A protein surface crowded with both positive and negative side chains poses a chemical problem: a binder has to compensate each charge it covers for the water it displaces. The target here, a PadR N-terminal domain-containing transcription regulator from Chloroflexota, offers an antibody Fv such a site, on helices and adjoining loops. All structures and outcomes come from computer prediction, and none is measured in an assay.

Target sequence: MPRHKRGWSIEGGHRREKRRTPLTVALVEPALLFLINKKERHGYALITALKELGITSIHPSVVYRTLRHMEALGWIDSEWDTENVQGPPRKVFKLSEQGKAAHQTWQEELAKAQKSIHILLEPASEK

Starting Fv: VH: QVQLKESGPGLVAPSQSLSITCTVSGFSLTKYDVHWVRQPPGKGLEWLGVIWGSGSTNYNSALMSRLSINRDNSKSQVFLKLNSLQTDDTAIYYCARTASELFDGLAYWGQGTLVTVSA VL: DIQMTQSPASLSASVGETVTITCRASENIYFSVAWYQHKQGKSPQLLVYNNNNLHEGVPSRFSGSGSGTQFSLKINSLQPEDFGSYYCQHDYNSPITFGGGTKLEIK

Folding the sequences together gives this model.
């Protein structure tokens, strides 16, 4: 099961670390896999798409750091812009075969979480 | 104000190549994906391919050997080329734009252009 | 590639009836389905995106539901203007594909 290495622990961040691991931060990695699985995107497009997913409280530096980590894990590849548009060169990210596997694993984990969240939010009388 | 309009040749002979131009207004081709879809007479919608805002393309697997999509961002034009035409390539051809970056629902469509492949 | 199998291929119903059109995806696409209406002589029109979000201007008698591999478009209280063809489409990844279509005829 793929996991974001920073901000996660076996006990789910309950140790006296000063850093918080809010749910939205935990969703960044699976959201990026989801978005890149749909189509190749450059970093600005990923930040825009994360906002459309409702992940709006995340600084762009967190997104780019997560992308670099995913690239180091071999889940995504980057290529420079293919159209020679004016302005600085920009990277386009695409999903590797390892990234497709990581995406599927995350989708399974999110489906399990969805069932748990549903139970947490459901009135106690539901049986 | 988002508009797309297809312009094609109307009638084309078999074995020739089809070229259709999608002229867009009200948005930047570098920000939105443009898809091509066709409908042969009496049949359903068939997705042909996409050029993403990034400039990368993806194609219908059955047609990819004959199909290419290109664009000219400065002219706000997307081009469809289909080689080695057969009579079953007769269809209404549409270009369409996605609603947003996240969800690819094709919210904006051109009026379509009929292309007939006949001797 | 992911295939979308749409049923029924054709459907006849009276004004005021409720109809349901279904699509099955060949793989798990979670919620990544859109639905379109296509009337002869017109361009296709987006009805629903991401499974259950109505596109702007679409009447509330249209609704989408489902998840995973099974999806439905429901049309409550059919109106004369609802006749035409309906298509599902997945956008889970590329290439995207349409279902085979359902022709809805109003009696």
């Amino acid at each position: 099961m793929p996991r974001h290495k920073r901000g996660w622990s076996i006990e789910g961040g309950h140790r006296r670390e000063k850093r918080r691991t809010p749910l939205t931060v935990a969703l960044v990695e699976p959201a990026l896999l989801f978005l890149i699985n749909k189509k190749e995107r450059h970093g600005y497009a990923l930040i825009t798409a994360l906002k459309e997913l409702g992940i709006t409280s995340i600084h762009p530096s967190v997104v780019y750091r997560t992308l670099r980590h995913m690239e180091a894990l071999g889940w995504i590849d980057s290529e420079w812009d293919t159209e020679n548009v004016q302005g600085p060169p920009r990277k386009v990210f695409k999903l590797s075969e390892q990234g497709k596997a990581a995406h599927q694993t995350w989708q399974e984990e999110l489906a399990k979480a969805q069932k748990s969240i549903h139970i947490l939010l459901e009135p106690a009388s539901e049986k | 104000q988002v508009q797309l309009k297809e312009s094609g040749p109307g009638l084309v002979a078999p074995s020739q190549s089809l070229s259709i131009t999608c002229t867009v207004s009200g948005f930047s081709l570098t920000k939105y994906d443009v898809h091509w879809v066709r409908q042969p007479p009496g049949k359903g919608l068939e997705w042909l391919g996409v050029i993403w805002g990034s400039g990368s393309t993806n194609y219908n697997s059955a047609l990819m050997s004959r199909l290419s999509i290109n664009r000219d961002n400065s002219k706000s034009q997307v081009f469809l080329k289909l080689n080695s035409l057969q009579t079953d390539d007769t269809a209404i051809y549409y270009c369409a734009r996605t609603a947003s970056e996240l969800f690819d629902g094709l919210a904006y469509w051109g009026q379509g252009t009929l292309v007939t492949v006949s001797a | 590639d992911i295939q979308m199998t749409q049923s029924p291929a054709s459907l006849s119903a009276s004004v005021g009836e409720t109809v349901t059109i279904t699509c099955r995806a060949s793989e798990n696409i979670y919620f990544s389905v859109a639905w379109y209406q296509h009337k002869q002589g017109k361009s296709p029109q987006l009805l629903v995106y991401n499974n259950n979000n109505l596109h702007e201007g679409v009447p509330s008698r249209f609704s989408g539901s489902g998840s995973g591999t099974q999806f439905s478009l429901k049309i409550n209280s059919l109106q004369p203007e609802d006749f035409g063809s309906y298509y599902c489409q997945h956008d889970y990844n590329s290439p995207i594909t349409f279902g085979g279509g359902t022709k809805l005829e109003i009696k």

Numbering is sequential along each chain.

## Two aromatic residues

What does heavy-chain W52H + light-chain Y30T do? The predicted effect is strongly negative. Originally, the tryptophan in CDR-H2 rests against target K39 and E40, and the tyrosine in CDR-L1 against target Q107. With both shrunk, no reliable pose emerges. Lost contact area is a plausible cause, though neither edit is isolated.

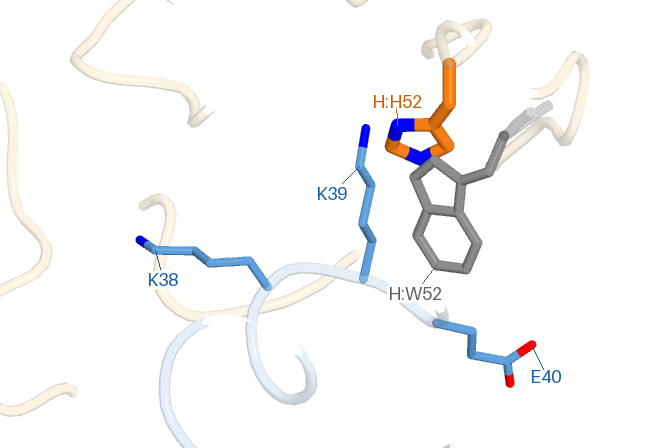
Heavy-chain W52H near target K38, K39 and E40, with the old side chain gray, the new orange and the target blue. Throughout, dashed lines are the polar contacts of just the one model drawn; the text follows the consensus of the predictions, so the two can differ.

## Proline and leucine

How does heavy-chain L102P + light-chain Y92L fare? It underperforms badly in silico, with no dependable pose. In CDR-H3, L102 contacts target E52 and L53 and makes a backbone hydrogen bond to E52, which proline could disturb. In CDR-L3, Y92 hydrogen-bonds to target H103, which a leucine side chain cannot do. Either change could be responsible.

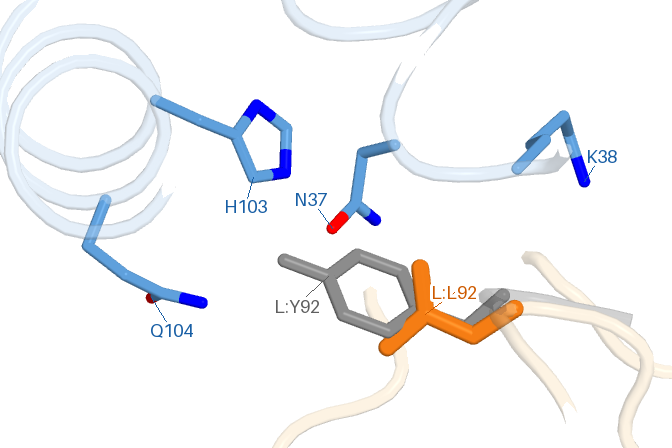
Light-chain Y92L, laid onto the earlier pose, near target N37, K38 and H103.

## Threonine and histidine

What about heavy-chain S54T + light-chain Y92H? This candidate is predicted to bind more tightly. In CDR-H2, serine touches only target V92, whereas threonine also meets R41 and H42 and hydrogen-bonds to E40. Histidine keeps the backbone bond to target N37 but loses the bond to H103. The broader threonine contact may explain the gain, but the edits come together, and both carry forward.

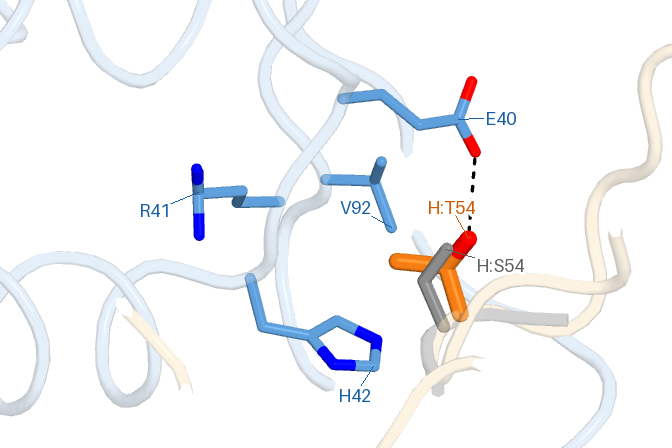
Heavy-chain S54T among target E40, R41, H42 and V92.

## The two CDR3 loops

Where does heavy-chain D104L + light-chain H92Y lead? It outperforms the best design so far in silico, and both edits are kept. The aspartate only grazes target K38 and K39, while leucine settles against both, presumably using their hydrocarbon stems. The returning tyrosine restores the hydrogen bond to target H103. Their separate contributions are unknown.

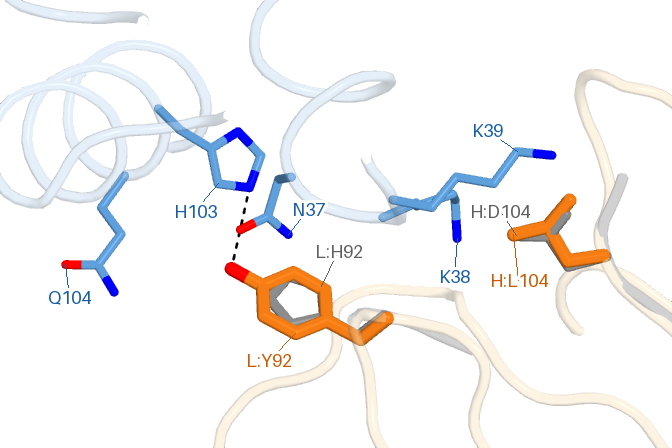
Light-chain H92Y + heavy-chain D104L beside target N37, K38, K39 and H103.

## A charge reversal

What happens with heavy-chain E101K in CDR-H3? The candidate is predicted to bind far more weakly. Glutamate forms salt bridges with target K39 and R41 and lies against A45, T48 and A49. Lysine retains only a backbone bond to R41, and probably repels the two residues that glutamate attracts.

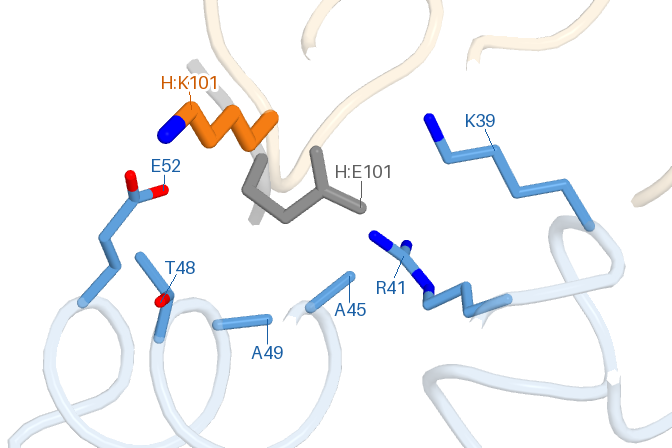
Heavy-chain E101K near target K39, R41, A45 and E52.

## Phenylalanine in CDR-H3

How does heavy-chain L102F compare? It underperforms by a wide margin in silico. Leucine fits against target E52 and L53, but phenylalanine yields no credible pose. Both are hydrophobic, so the larger, rigid ring may lack room.

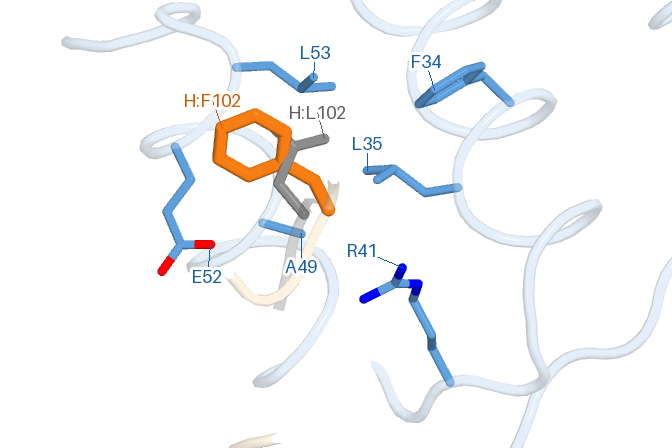
Heavy-chain L102F near target A49, E52 and L53.

## Arginine and tyrosine

What comes of heavy-chain L102R + light-chain D91Y? The predicted effect is sharply negative, and the pose becomes uncertain. Arginine could in principle pair with target E52, but it is bulkier than leucine. Tyrosine removes the CDR-L3 aspartate's salt bridge with target K38. Crowding, the lost charge pair or both may be at fault.

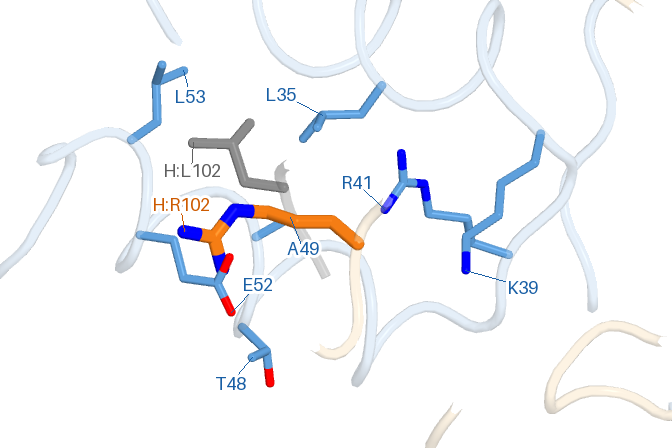
Heavy-chain L102R, laid onto the earlier pose, near target R41, E52 and L53.

## Arginine in CDR-L1

And light-chain S32R? Predicted binding is much weaker, with no trustworthy pose. Serine hydrogen-bonds to target K38. Arginine would put a large positive group beside that lysine, likely bringing repulsion and crowding.

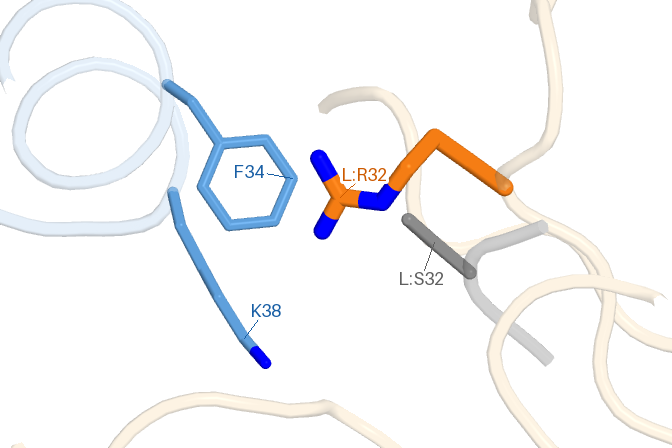
Light-chain S32R beside target F34 and K38.

## Glutamate in CDR-H1

Does heavy-chain D33E make a difference? Yes, it underperforms in silico. The salt bridge with target K39 survives, but heavy-chain T30 loses its backbone bond to target Y44, and heavy-chain E101 loses contact with target A45 and T48. The extra methylene may nudge the neighboring loops out of place.

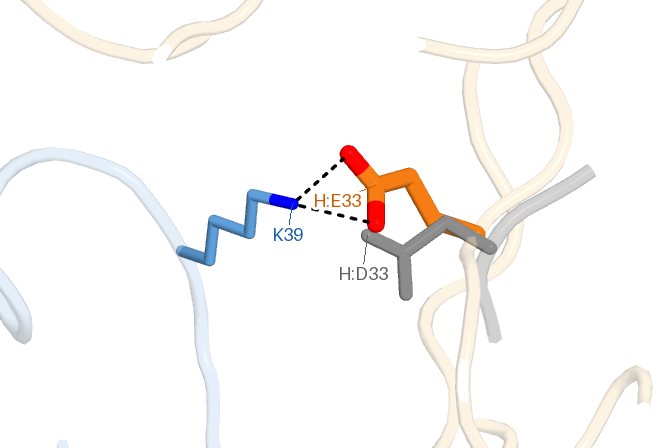
Heavy-chain D33E beside target K39.

## Serine in CDR-H1

What does heavy-chain D33S bring? The predicted effect is negative and large, leaving no reliable pose. Serine cannot replace aspartate's salt bridge with target K39. Together with the glutamate result, this suggests that both charge and length matter here.

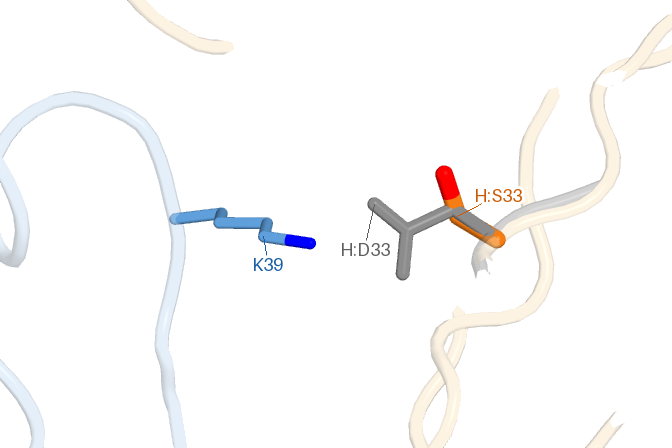
Heavy-chain D33S, laid onto the earlier pose, beside target K39.

## Alanine in CDR-H3

How does heavy-chain L102A fare? It is predicted to bind more tightly and becomes the best design so far. Alanine keeps leucine's contacts with target E52 and L53, including the backbone bond, and adds A49. Next door, heavy-chain F103 now reaches target F34 and L53. A smaller side chain seems to let the loop sit closer, consistent with the phenylalanine result.

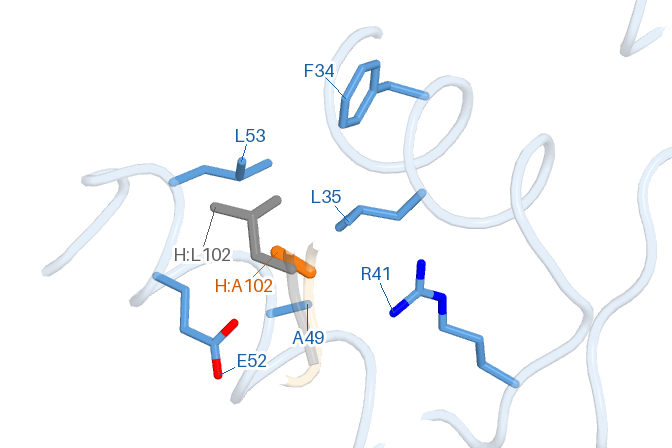
Heavy-chain L102A near target F34, A49, E52 and L53.

## Aspartate in CDR-H3

What follows from heavy-chain S100D? The candidate underperforms heavily in silico. Serine hydrogen-bonds to target E52, whereas aspartate brings a like charge close to it, so repulsion is the likely cause. Two salt bridges also vanish: heavy-chain E101 with target R41, and heavy-chain framework R71 with target E83.

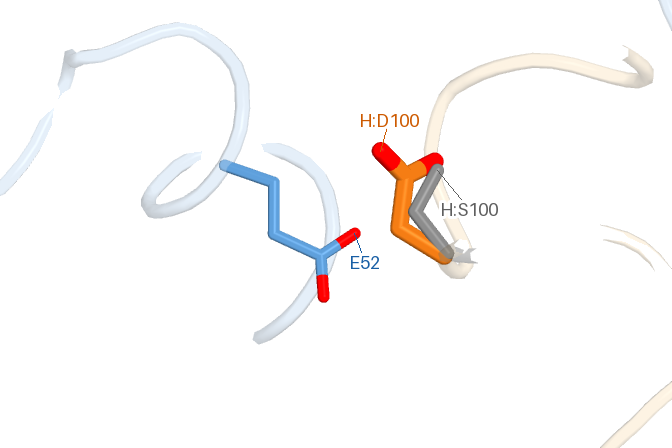
Heavy-chain S100D beside target E52.

## Two basic residues

What about heavy-chain T54R + A102K? It is predicted to bind much more weakly. The Fv adopts a different pose: arginine leaves threonine's partners for target T82 and E83, and lysine pairs with target D77 in place of alanine's snug fit by E52. These long side chains may not suit the original arrangement, though their effects cannot be separated.

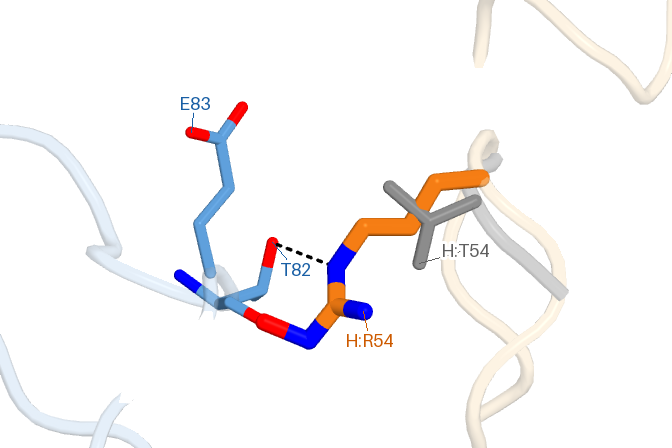
Heavy-chain T54R near target T82 and E83, with the old binder laid onto the new pose.

## Isoleucine in CDR-H2

Does heavy-chain T54I matter? The predicted effect is about neutral, and threonine stays. Isoleucine gives up the hydrogen bond to target E40 and the contact with R41, but lies against E40, H42 and V92. Nonpolar contact may make up the difference.

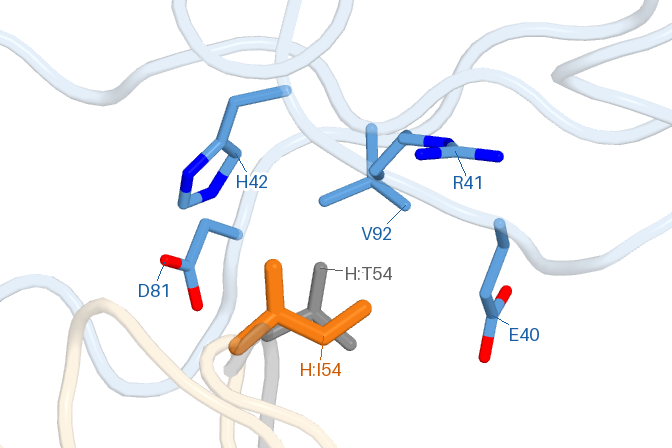
Heavy-chain T54I among target E40, R41, H42 and V92.

## A pair in CDR-L3

How does light-chain D91Y + S94T compare? Its predicted effect is strongly negative. Aspartate holds target K38 through a salt bridge and a backbone bond, while tyrosine merely brushes it. Serine has only a faint contact with K38, and threonine has no stable partner. The lost salt bridge is the likelier cause, although D91Y is never tested alone.

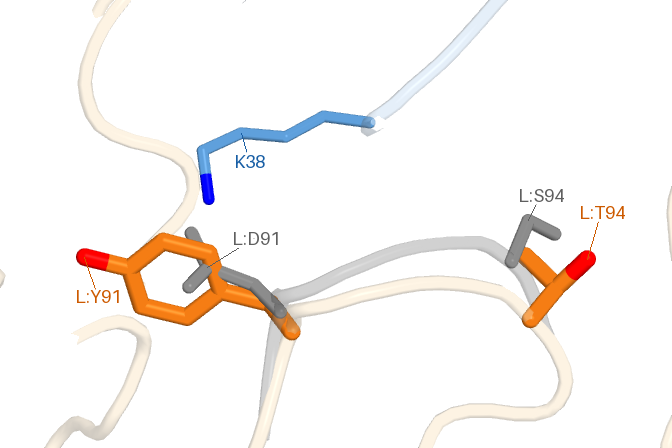
Light-chain D91Y + S94T near target K38.

## Valine in CDR-H2

And heavy-chain T54V? It performs about the same in silico and is not adopted. Valine mimics threonine's shape and touches target E40, R41, H42 and V92 without the hydrogen bond. As with isoleucine, a branched side chain appears sufficient without a hydroxyl.

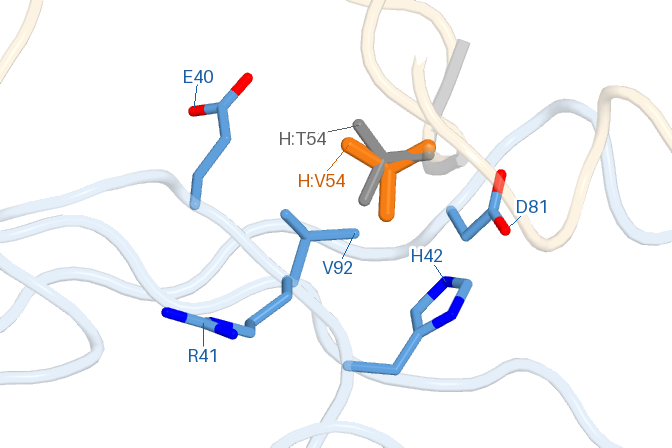
Heavy-chain T54V among target E40, R41, H42 and V92.

## What the target wants

The best design overall carries heavy-chain S54T + L102A + D104L and the original light chain. It is predicted to bind far more tightly than the starting Fv, with a confidently modelled interface.

Final Fv: VH: QVQLKESGPGLVAPSQSLSITCTVSGFSLTKYDVHWVRQPPGKGLEWLGVIWGTGSTNYNSALMSRLSINRDNSKSQVFLKLNSLQTDDTAIYYCARTASEAFLGLAYWGQGTLVTVSA VL: DIQMTQSPASLSASVGETVTITCRASENIYFSVAWYQHKQGKSPQLLVYNNNNLHEGVPSRFSGSGSGTQFSLKINSLQPEDFGSYYCQHDYNSPITFGGGTKLEIK

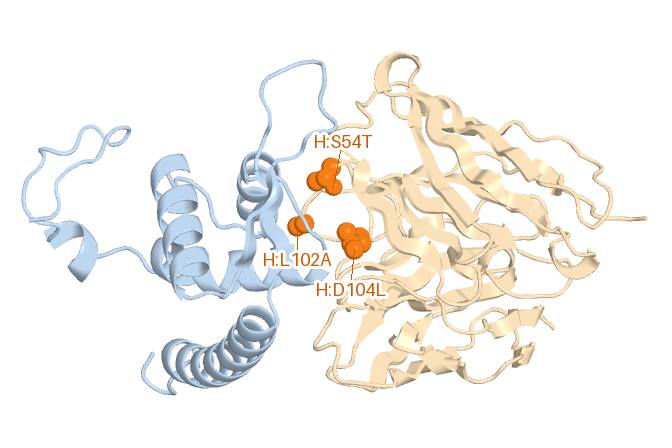
The final complex, with the target pale blue, the binder pale orange and the side chains that differ from the start as orange spheres.

The predictions favor acidic partners for the target's basic loop region: light-chain D91 for K38, heavy-chain D33 for K39, and heavy-chain E101 for K39 and R41. Target E52 suits a neutral hydrogen-bonding partner, heavy-chain S100, and the hydroxyl of light-chain S32 suits target K38.

Around these pairs, the predictions favor a close fit. Heavy-chain position 102 does best with alanine, with heavy-chain F103 against target F34 and L53. Heavy-chain position 54 accepts threonine, valine or isoleucine. The best design also has heavy-chain W52 and L104 against target K39, and light-chain Y30 and Y92 at target Q107 and H103, though none of these is tested alone.

The changes to avoid, by these predictions, are positive charge near target K38, K39 or R41, negative charge at heavy-chain position 100, bulk at heavy-chain position 102, and lengthening or neutralizing heavy-chain D33.